# Designing a minibinder against an Escherichia coli tail fiber assembly protein

The surface covered by the binder had two adjoining parts: a helical face, where nonpolar side chains lay among charged ones, and an extended strand with backbone groups available for hydrogen bonding. The target was a tail fiber assembly protein from Escherichia coli, and the binder was a 78-residue miniprotein.

Target sequence: MALSPAQRHSQRIAMEQKLKRSQALETTESMHLLIRALEKDVEHVRSLPTIADRVEYKRDVLLPRWVPTVEGTTTSAPANAWQKWNGKAWVDDAEAMRTALVSEADAEKKSLLKQANDAIATLQDAVDLDMATEEEALLLIAWKKYRVLLNRIQPEDAPEIVWPEVPGNVA

Starting binder: MKELFRRLYRTLRELAILLGMRMTLEVTDDGRYVIRLIDPESGEEIVIEIPNFEDLKFTPEEIEELREEFRRARRRRR

In silico complex, binder last:
């Protein structure tokens, strides 16, 4: 097989579109994936050194990913590599999207756990050395509760994950 | 659902501001939400339609607040 489904979708995008571009978001999964793709676009555009580079990215990469609105239907480019054409609209490739969402949730859980472990280690040292303020002692309890809730998160439940609220005043 | 919509809207807003695009938010007669990003240089538009999900009910005041957030953010960038 010469091209992945995502690569074939990207080729079709490049060949089809120039004008108005649209996507109908029919599921919460498609919203999550679009948000994640857009967040990556934001990060990328911020990393570009000049306004001219940003204009080039908009013209050559961002806008061509989208397709025009057709009367009564949507003929559109996929918002991301995880969509497939169903004969009428780009729709979610459920297996590819689920895999991507689970992987993203797993990475976020690991990142948040590292943040919590680092915060707890510092606060625990202060408590152990009798150097903690009352505020630091309360924050330690809050971070420990947060870590317990994080450990209960199962990435396989993505995108239906309720992330616990990050404790305030992280030093 | 409202939180997810707000995240989508605000991510689009940031992208639009970074790229010099205009952004509008409309509610259709049948309750769908339509976000448009408009490139003034090319005239091209990106149109994102969100159905009227059961838990996605914004008041007119909330809609206008989101629109005003974009206008304020765009003015500050300039």

All structures and binding outcomes described here were computed, and none was measured in an experiment.

The binder's first helix lay along the target's helical face from Thr28 to Lys58, while its third strand paired with the target strand from Arg21 to Leu25. Each round introduced mutations into the current lead, initially the starting binder, and was judged against it.

## Round 1: Asp15 and Val44

With aspartate in place of Leu15 and valine in place of Glu44, the design was expected to be a far weaker binder. Leu15, in the first helix, had packed against target Asp41, Val42 and Leu62, and Glu44, in the third strand, had formed a salt bridge with target Arg21. The variant could not be placed reliably. A buried carboxylate near target Asp41 would plausibly be costly, though either mutation could have contributed. The starting design remained the current lead.

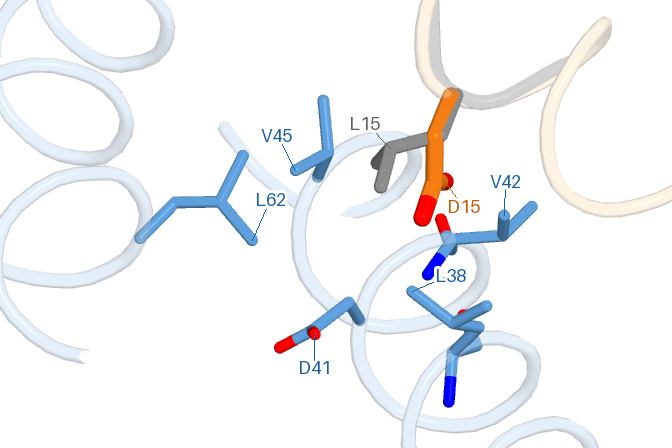
Aspartate (orange) in place of Leu15 (gray), laid onto the earlier pose, near target Asp41, Val42 and Leu62 (blue). Only one of the repeated predictions is pictured each time, with dashes for its possible hydrogen bonds; the description keeps to bonds found in a majority of the models.

## Round 2: Asp19 and Val48

Aspartate in place of Leu19, together with valine in place of Ile48, gave a poorer predicted binder. At the end of the first helix, Asp19 kept the backbone hydrogen bond to target Lys58 but lost the packing against target Val45 and Arg54. Ile48 had rested on target Leu25, Leu34 and Trp66, whereas the shorter valine only grazed Leu34. Reduced nonpolar contact probably explained why the pair fell short.

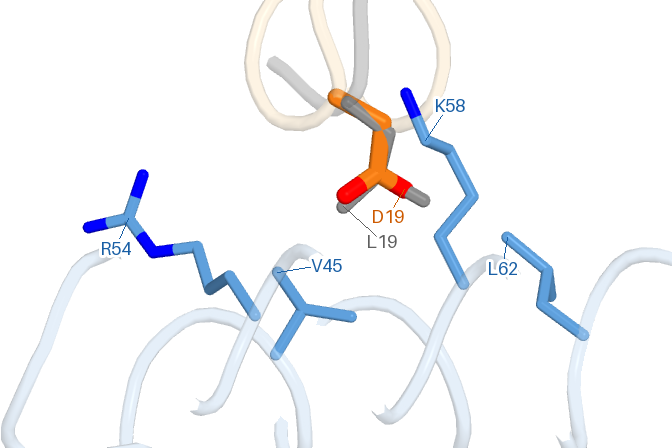
Aspartate in place of Leu19, with target Val45, Arg54 and Lys58.

## Round 3: Met18 and Tyr53

Methionine in place of Leu18 and tyrosine in place of Phe53 were computed to be about neutral, and neither was kept. Methionine, also nonpolar, covered the same target residues, Val42, Val45 and Arg46. In a binder loop, Tyr53 exchanged packing on target Glu26 and Thr27 for a hydrogen bond to the backbone of target Leu25.

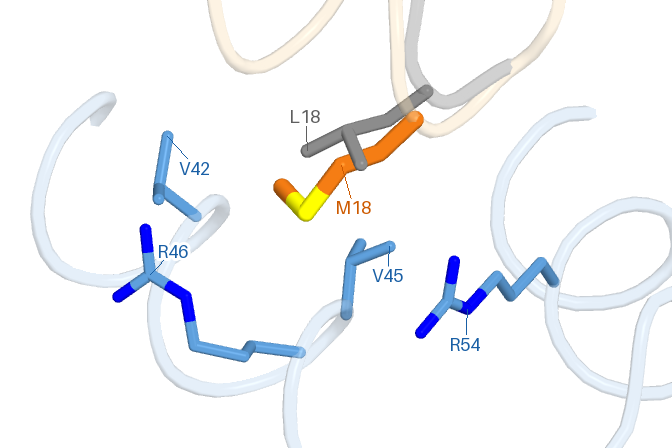
Methionine in place of Leu18, with target Val42, Val45 and Arg46.

## Round 4: Val46 and His47

The design with valine in place of Ile46 and histidine in place of Val47 was expected to be a stronger binder and became the current lead. In the third strand, Val46 stayed on target Trp66 and traded target Leu63 for Arg21. His47 preserved the backbone hydrogen bonds to target Arg21 and Gln23 while packing on Lys20 rather than Ser22. The paired strands may have fitted better, but neither mutation could be credited alone.

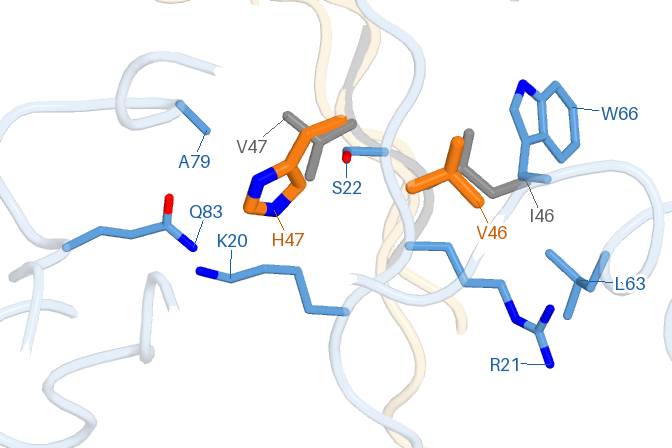
Valine in place of Ile46 and histidine in place of Val47, with the old binder laid onto the new pose, near target Lys20, Arg21 and Trp66.

## Round 5: Gln4 and Trp50

Glutamine in place of Leu4 and tryptophan in place of Ile50 were computed to be unfavorable. Early in the first helix, Leu4 had nestled among target Thr28, Met31, His32 and Ile35, but the polar glutamine retained only His32. Trp50 packed on target Met31, which isoleucine had only brushed, and the binder shifted. That gain apparently did not offset the losses, and the pair was dropped.

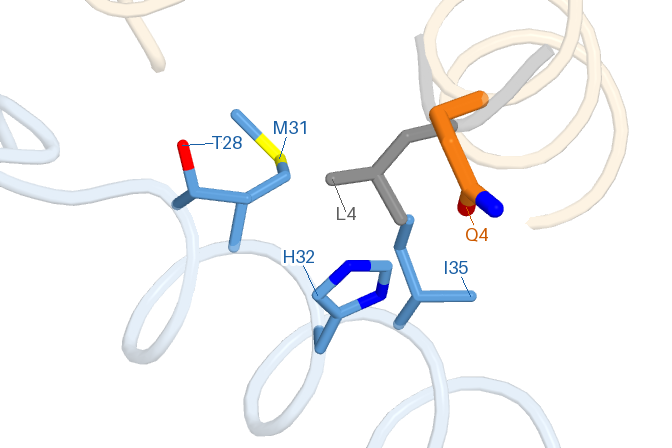
Glutamine in place of Leu4, with target Thr28, Met31, His32 and Ile35.

## Round 6: Val11 and Pro44

A poorer predicted binder resulted from valine in place of Thr11 and proline in place of Glu44. Val11, similar in shape to threonine, still packed on target Leu38 and Glu39. Proline gave up the salt bridge to target Arg21, and the binder moved, breaking binder Glu41's salt bridge to target Lys58. Proline seemed the likelier cause, and the current lead stood.

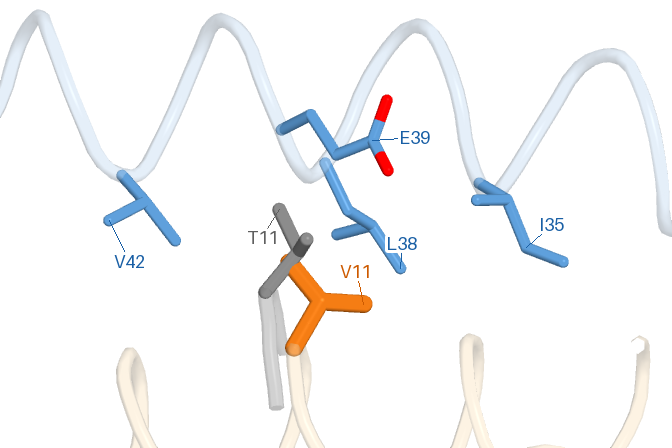
Valine in place of Thr11, with target Leu38 and Glu39.

## Round 7: Val45 and His71

With valine in place of Glu45 and histidine in place of Arg71, the design was expected to bind more weakly and was set aside. Glu45 had made backbone hydrogen bonds to target Leu19 and Arg21; in the shifted complex, valine merely grazed target Ala81. Position 71, in the second helix, made no lasting target contact in either form. Because valine offers the same backbone groups, any effect on strand pairing was presumably indirect.

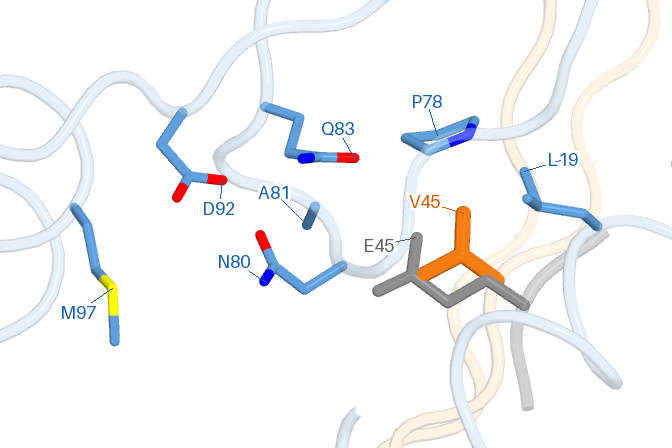
Valine in place of Glu45, with target Leu19 and Ala81.

## Round 8: Phe32 and Ser34

Phenylalanine in place of Arg32 and serine in place of Val34 made a poorer predicted binder, and both were discarded. Neither second-strand position held steadily to the target, before or after. Nevertheless, the binder shifted, and its Glu44 and Glu45 lost their bonds to target Arg21. Serine might have loosened the binder's own sheet, but direct contacts offered no explanation.

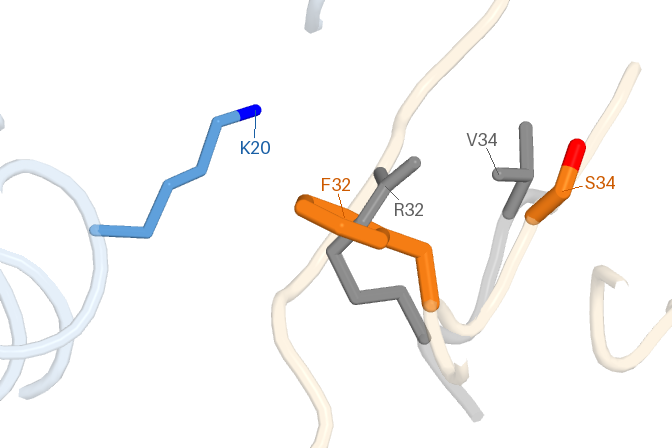
Phenylalanine in place of Arg32 and serine in place of Val34, with the old binder laid onto the new pose, and target Lys20.

## Round 9: Lys7 and Pro46

Lysine in place of Arg7 and proline in place of Val46 left predicted binding about the same, so the current lead was retained. Lysine preserved the first helix's packing on target Ile35 and its salt bridge to Glu39. Pro46 packed on target Leu63 and Trp66. The binder shifted and lost its bonds to target Arg21, perhaps compensated by new packing of binder Leu15, Met21 and Leu37 on target Trp66.

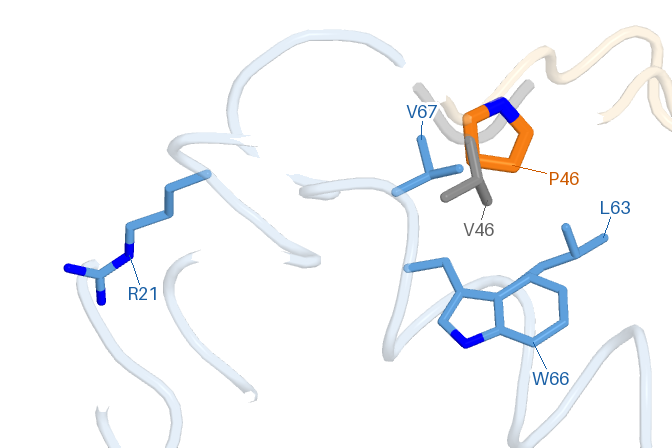
Proline in place of Val46, with target Arg21, Leu63 and Trp66.

## Round 10: Trp32 and Gln78

Tryptophan in place of Arg32 and glutamine in place of Arg78 were computed to be favorable, and this design became the current lead. Neither the second-strand position nor the terminal one made steady target contact, before or after. Elsewhere, binder Asp39, His47 and Ile48 gained packing on target Leu63, Ser22 and Trp66, respectively, while binder Phe53 left target Thr28 and Met31. The benefit appeared indirect, and its source was unresolved.

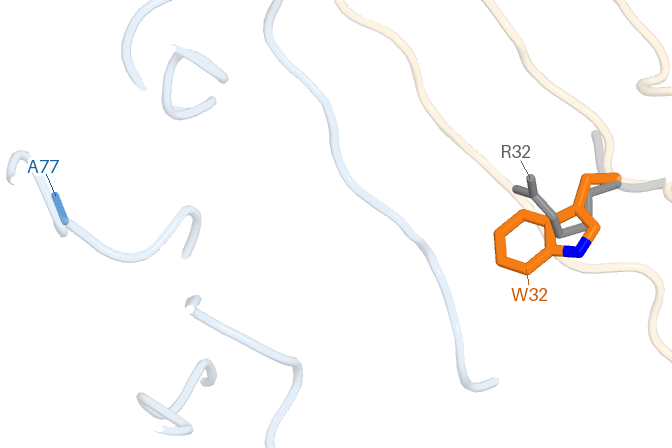
Tryptophan in place of Arg32, with target Ala77.

## Round 11: Phe38 and Leu42

The variant with phenylalanine in place of Ile38 and leucine in place of Ser42 was a much poorer predicted binder. Position 38, in the second strand, stayed clear of the target. Loop residue Ser42 had skimmed target Leu63, whereas leucine packed on target Lys58 and Arg59. Binder Glu44 and Glu45, however, lost hold of target Leu19. The added bulk may have disturbed the binder's hairpin, and the pair was not kept.

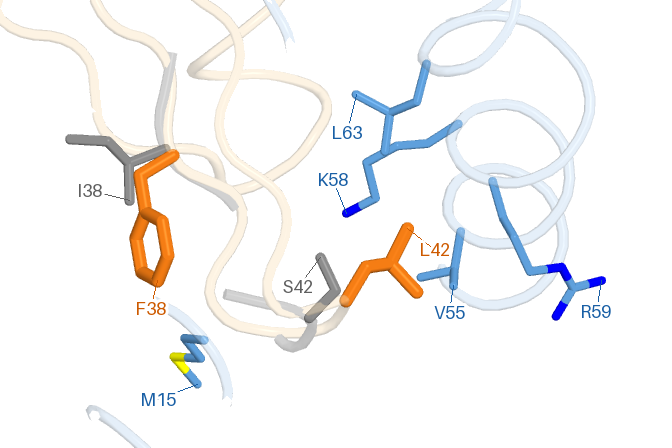
Leucine in place of Ser42 and phenylalanine in place of Ile38, with the old binder laid onto the new pose, near target Lys58, Arg59 and Leu63.

## Round 12: Glu48 and Ser50

Glutamate in place of Ile48 and serine in place of Ile50 were computed to be unfavorable, leaving the current lead unchanged. Between them, these third-strand isoleucines had covered target Leu25, Met31, Leu34 and Trp66. Neither replacement held a steady contact, and the binder moved. Polar side chains probably could not repay the cost of shedding water against this nonpolar patch.

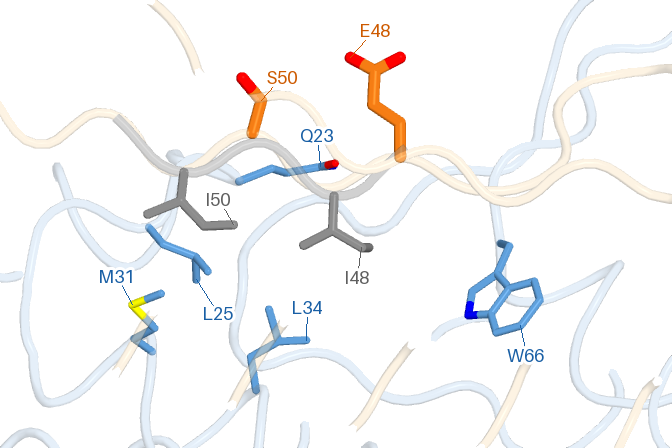
Glutamate in place of Ile48 and serine in place of Ile50, with target Leu25, Met31, Leu34 and Trp66.

## Round 13: Met44 and Glu48

Methionine in place of Glu44, combined with glutamate in place of Ile48, was expected to give a far weaker binder. In the shifted complex, Met44 lay on target Leu63 and Val67, abandoning the Arg21 salt bridge, and Glu48 retained only target Leu34. The rejected pair seemed to have removed a useful charge while adding one to a nonpolar site.

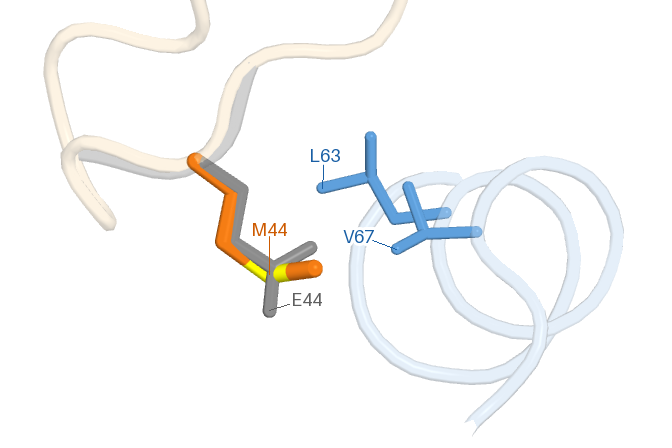
Methionine in place of Glu44, with the old binder laid onto the new pose, near target Leu63 and Val67.

## Round 14: Ser21 and Lys45

A much poorer predicted binder came from serine in place of Met21 and lysine in place of Glu45, and neither was carried forward. Loop residue 21 swapped packing on target Lys58 for a hydrogen bond, but the binder shifted and its Glu41 lost the salt bridge to that lysine. Lys45 lost the backbone pairing with target Leu19 and Arg21, possibly because a positive charge suited that basic stretch poorly.

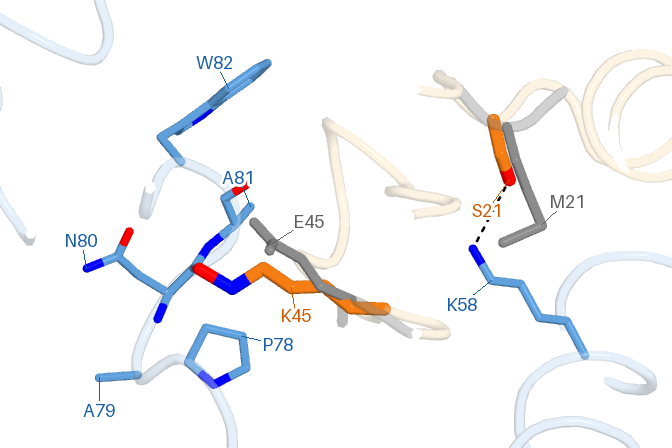
Serine in place of Met21 and lysine in place of Glu45, with the old binder laid onto the new pose, near target Lys58 and Ala81.

## Round 15: His4 and Trp7

Histidine in place of Leu4 and tryptophan in place of Arg7 were computed to be strongly unfavorable. His4 gained a hydrogen bond to target His32 but lost Ile35. Trp7 stayed on target Ile35 and replaced the Glu39 salt bridge with packing and a hydrogen bond. The binder shifted, and the new bonds apparently could not make up for the lost packing and charge pairing. The current lead stood.

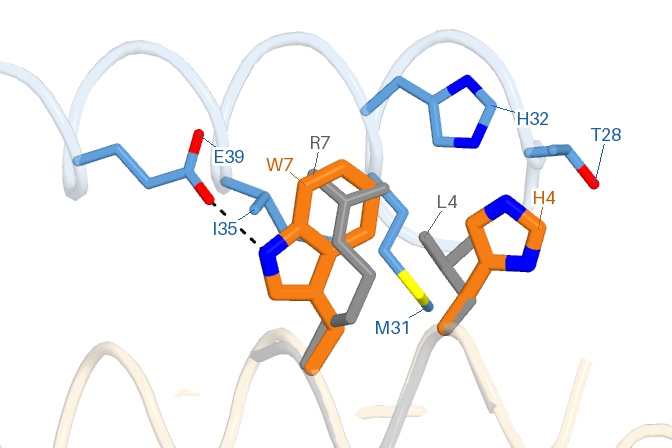
Histidine in place of Leu4 and tryptophan in place of Arg7, with the old binder laid onto the new pose, near target His32, Ile35 and Glu39.

## Round 16: Tyr5 and Ile8

With tyrosine in place of Phe5 and isoleucine in place of Leu8, the design was expected to be a far weaker binder and was dropped. Tyr5, like phenylalanine, only brushed target Met31, while Ile8 kept target Leu34 and Ile35 and added Met31. The binder moved, and its Glu44 lost the salt bridge to target Arg21. Isoleucine's branching may have strained the helix, but local contacts did not explain so large a decline.

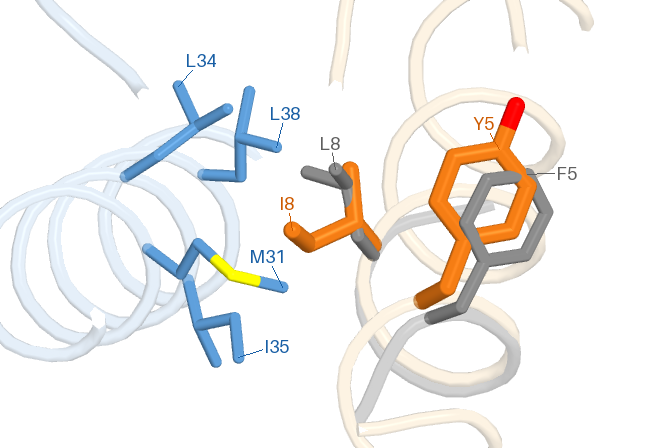
Tyrosine in place of Phe5 and isoleucine in place of Leu8, with the old binder laid onto the new pose, near target Met31, Leu34 and Ile35.

## Round 17: Ile4 and Arg49

Isoleucine in place of Leu4 and arginine in place of Glu49 yielded a poorer predicted binder, which was not kept. Ile4 retained target Thr28, Met31 and His32 but missed Ile35. In the third strand, Glu49 had packed on target Ala24 and made backbone hydrogen bonds to Gln23 and Leu25. Arg49 held none of these in the shifted complex, so both sites may have contributed.

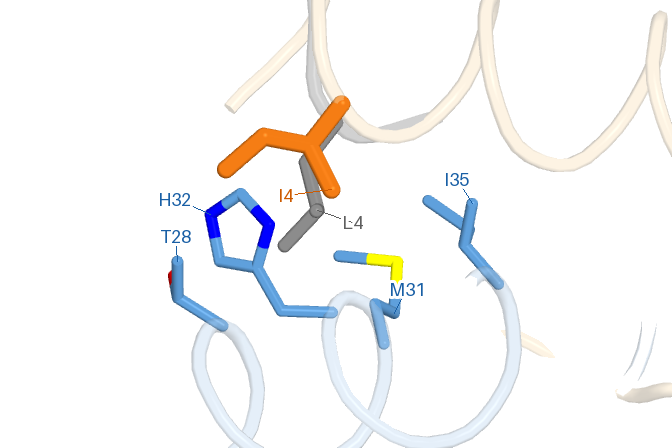
Isoleucine in place of Leu4, with the old binder laid onto the new pose, near target Met31, His32 and Ile35.

## Round 18: Phe4 and Gln49

Phenylalanine in place of Leu4 and glutamine in place of Glu49 were computed to be unfavorable, and the current lead was retained. Gln49 preserved glutamate's strand contacts, whereas Phe4 lost target Thr28 and Ile35. The contacts pointed toward position 4, although the missing charge at position 49 could also have mattered.

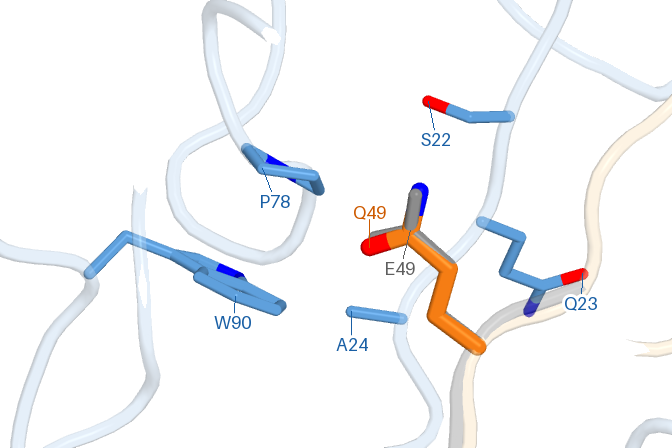
Glutamine in place of Glu49, with target Gln23 and Ala24.

## The resulting design

The best design was that of round 10, which carried Trp32, Val46, His47 and Gln78. It was a better predicted binder than the starting design, and its interface was modelled with confidence.

Final binder: MKELFRRLYRTLRELAILLGMRMTLEVTDDGWYVIRLIDPESGEEVHIEIPNFEDLKFTPEEIEELREEFRRARRRRQ

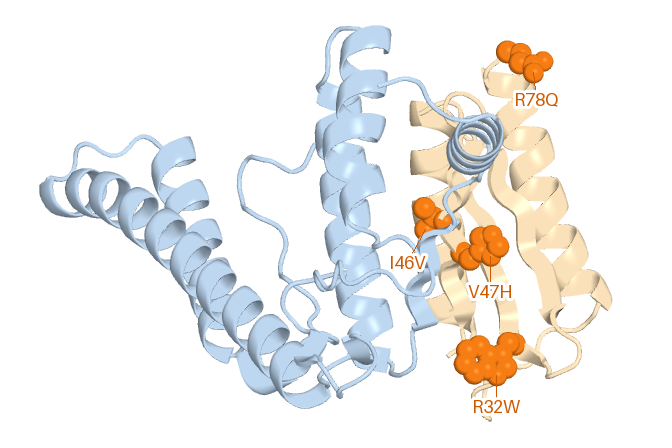
The whole final complex, with the target pale blue, the binder pale orange and the side chains that differ from the start as orange spheres.

## What this target wants from a binder

Since mutations came in pairs, preferences at single positions remained inferences. Along the first helix, the predictions favored leucine at binder positions 4, 8, 15 and 19, covering the target from Met31 to Leu62. Every replacement of Leu4 lost target Ile35 and belonged to a poorer predicted binder, whereas position 18 appeared to accept methionine.

In the third strand, the predictions favored Val46 with His47, backbone pairing with the target from Leu19 to Leu25, and isoleucines at positions 48 and 50 over the nonpolar patch around target Leu25. They also favored keeping Glu45 and Glu49. Complementary charges bordered this packing: arginine or lysine at binder position 7 for target Glu39, binder Glu44 for target Arg21, and binder Asp39 and Glu41 for target Lys58.

The predictions argued against putting charged or polar groups on the nonpolar patches, and against accepting an extra contact or hydrogen bond at the price of dislodging the helix or the paired strand.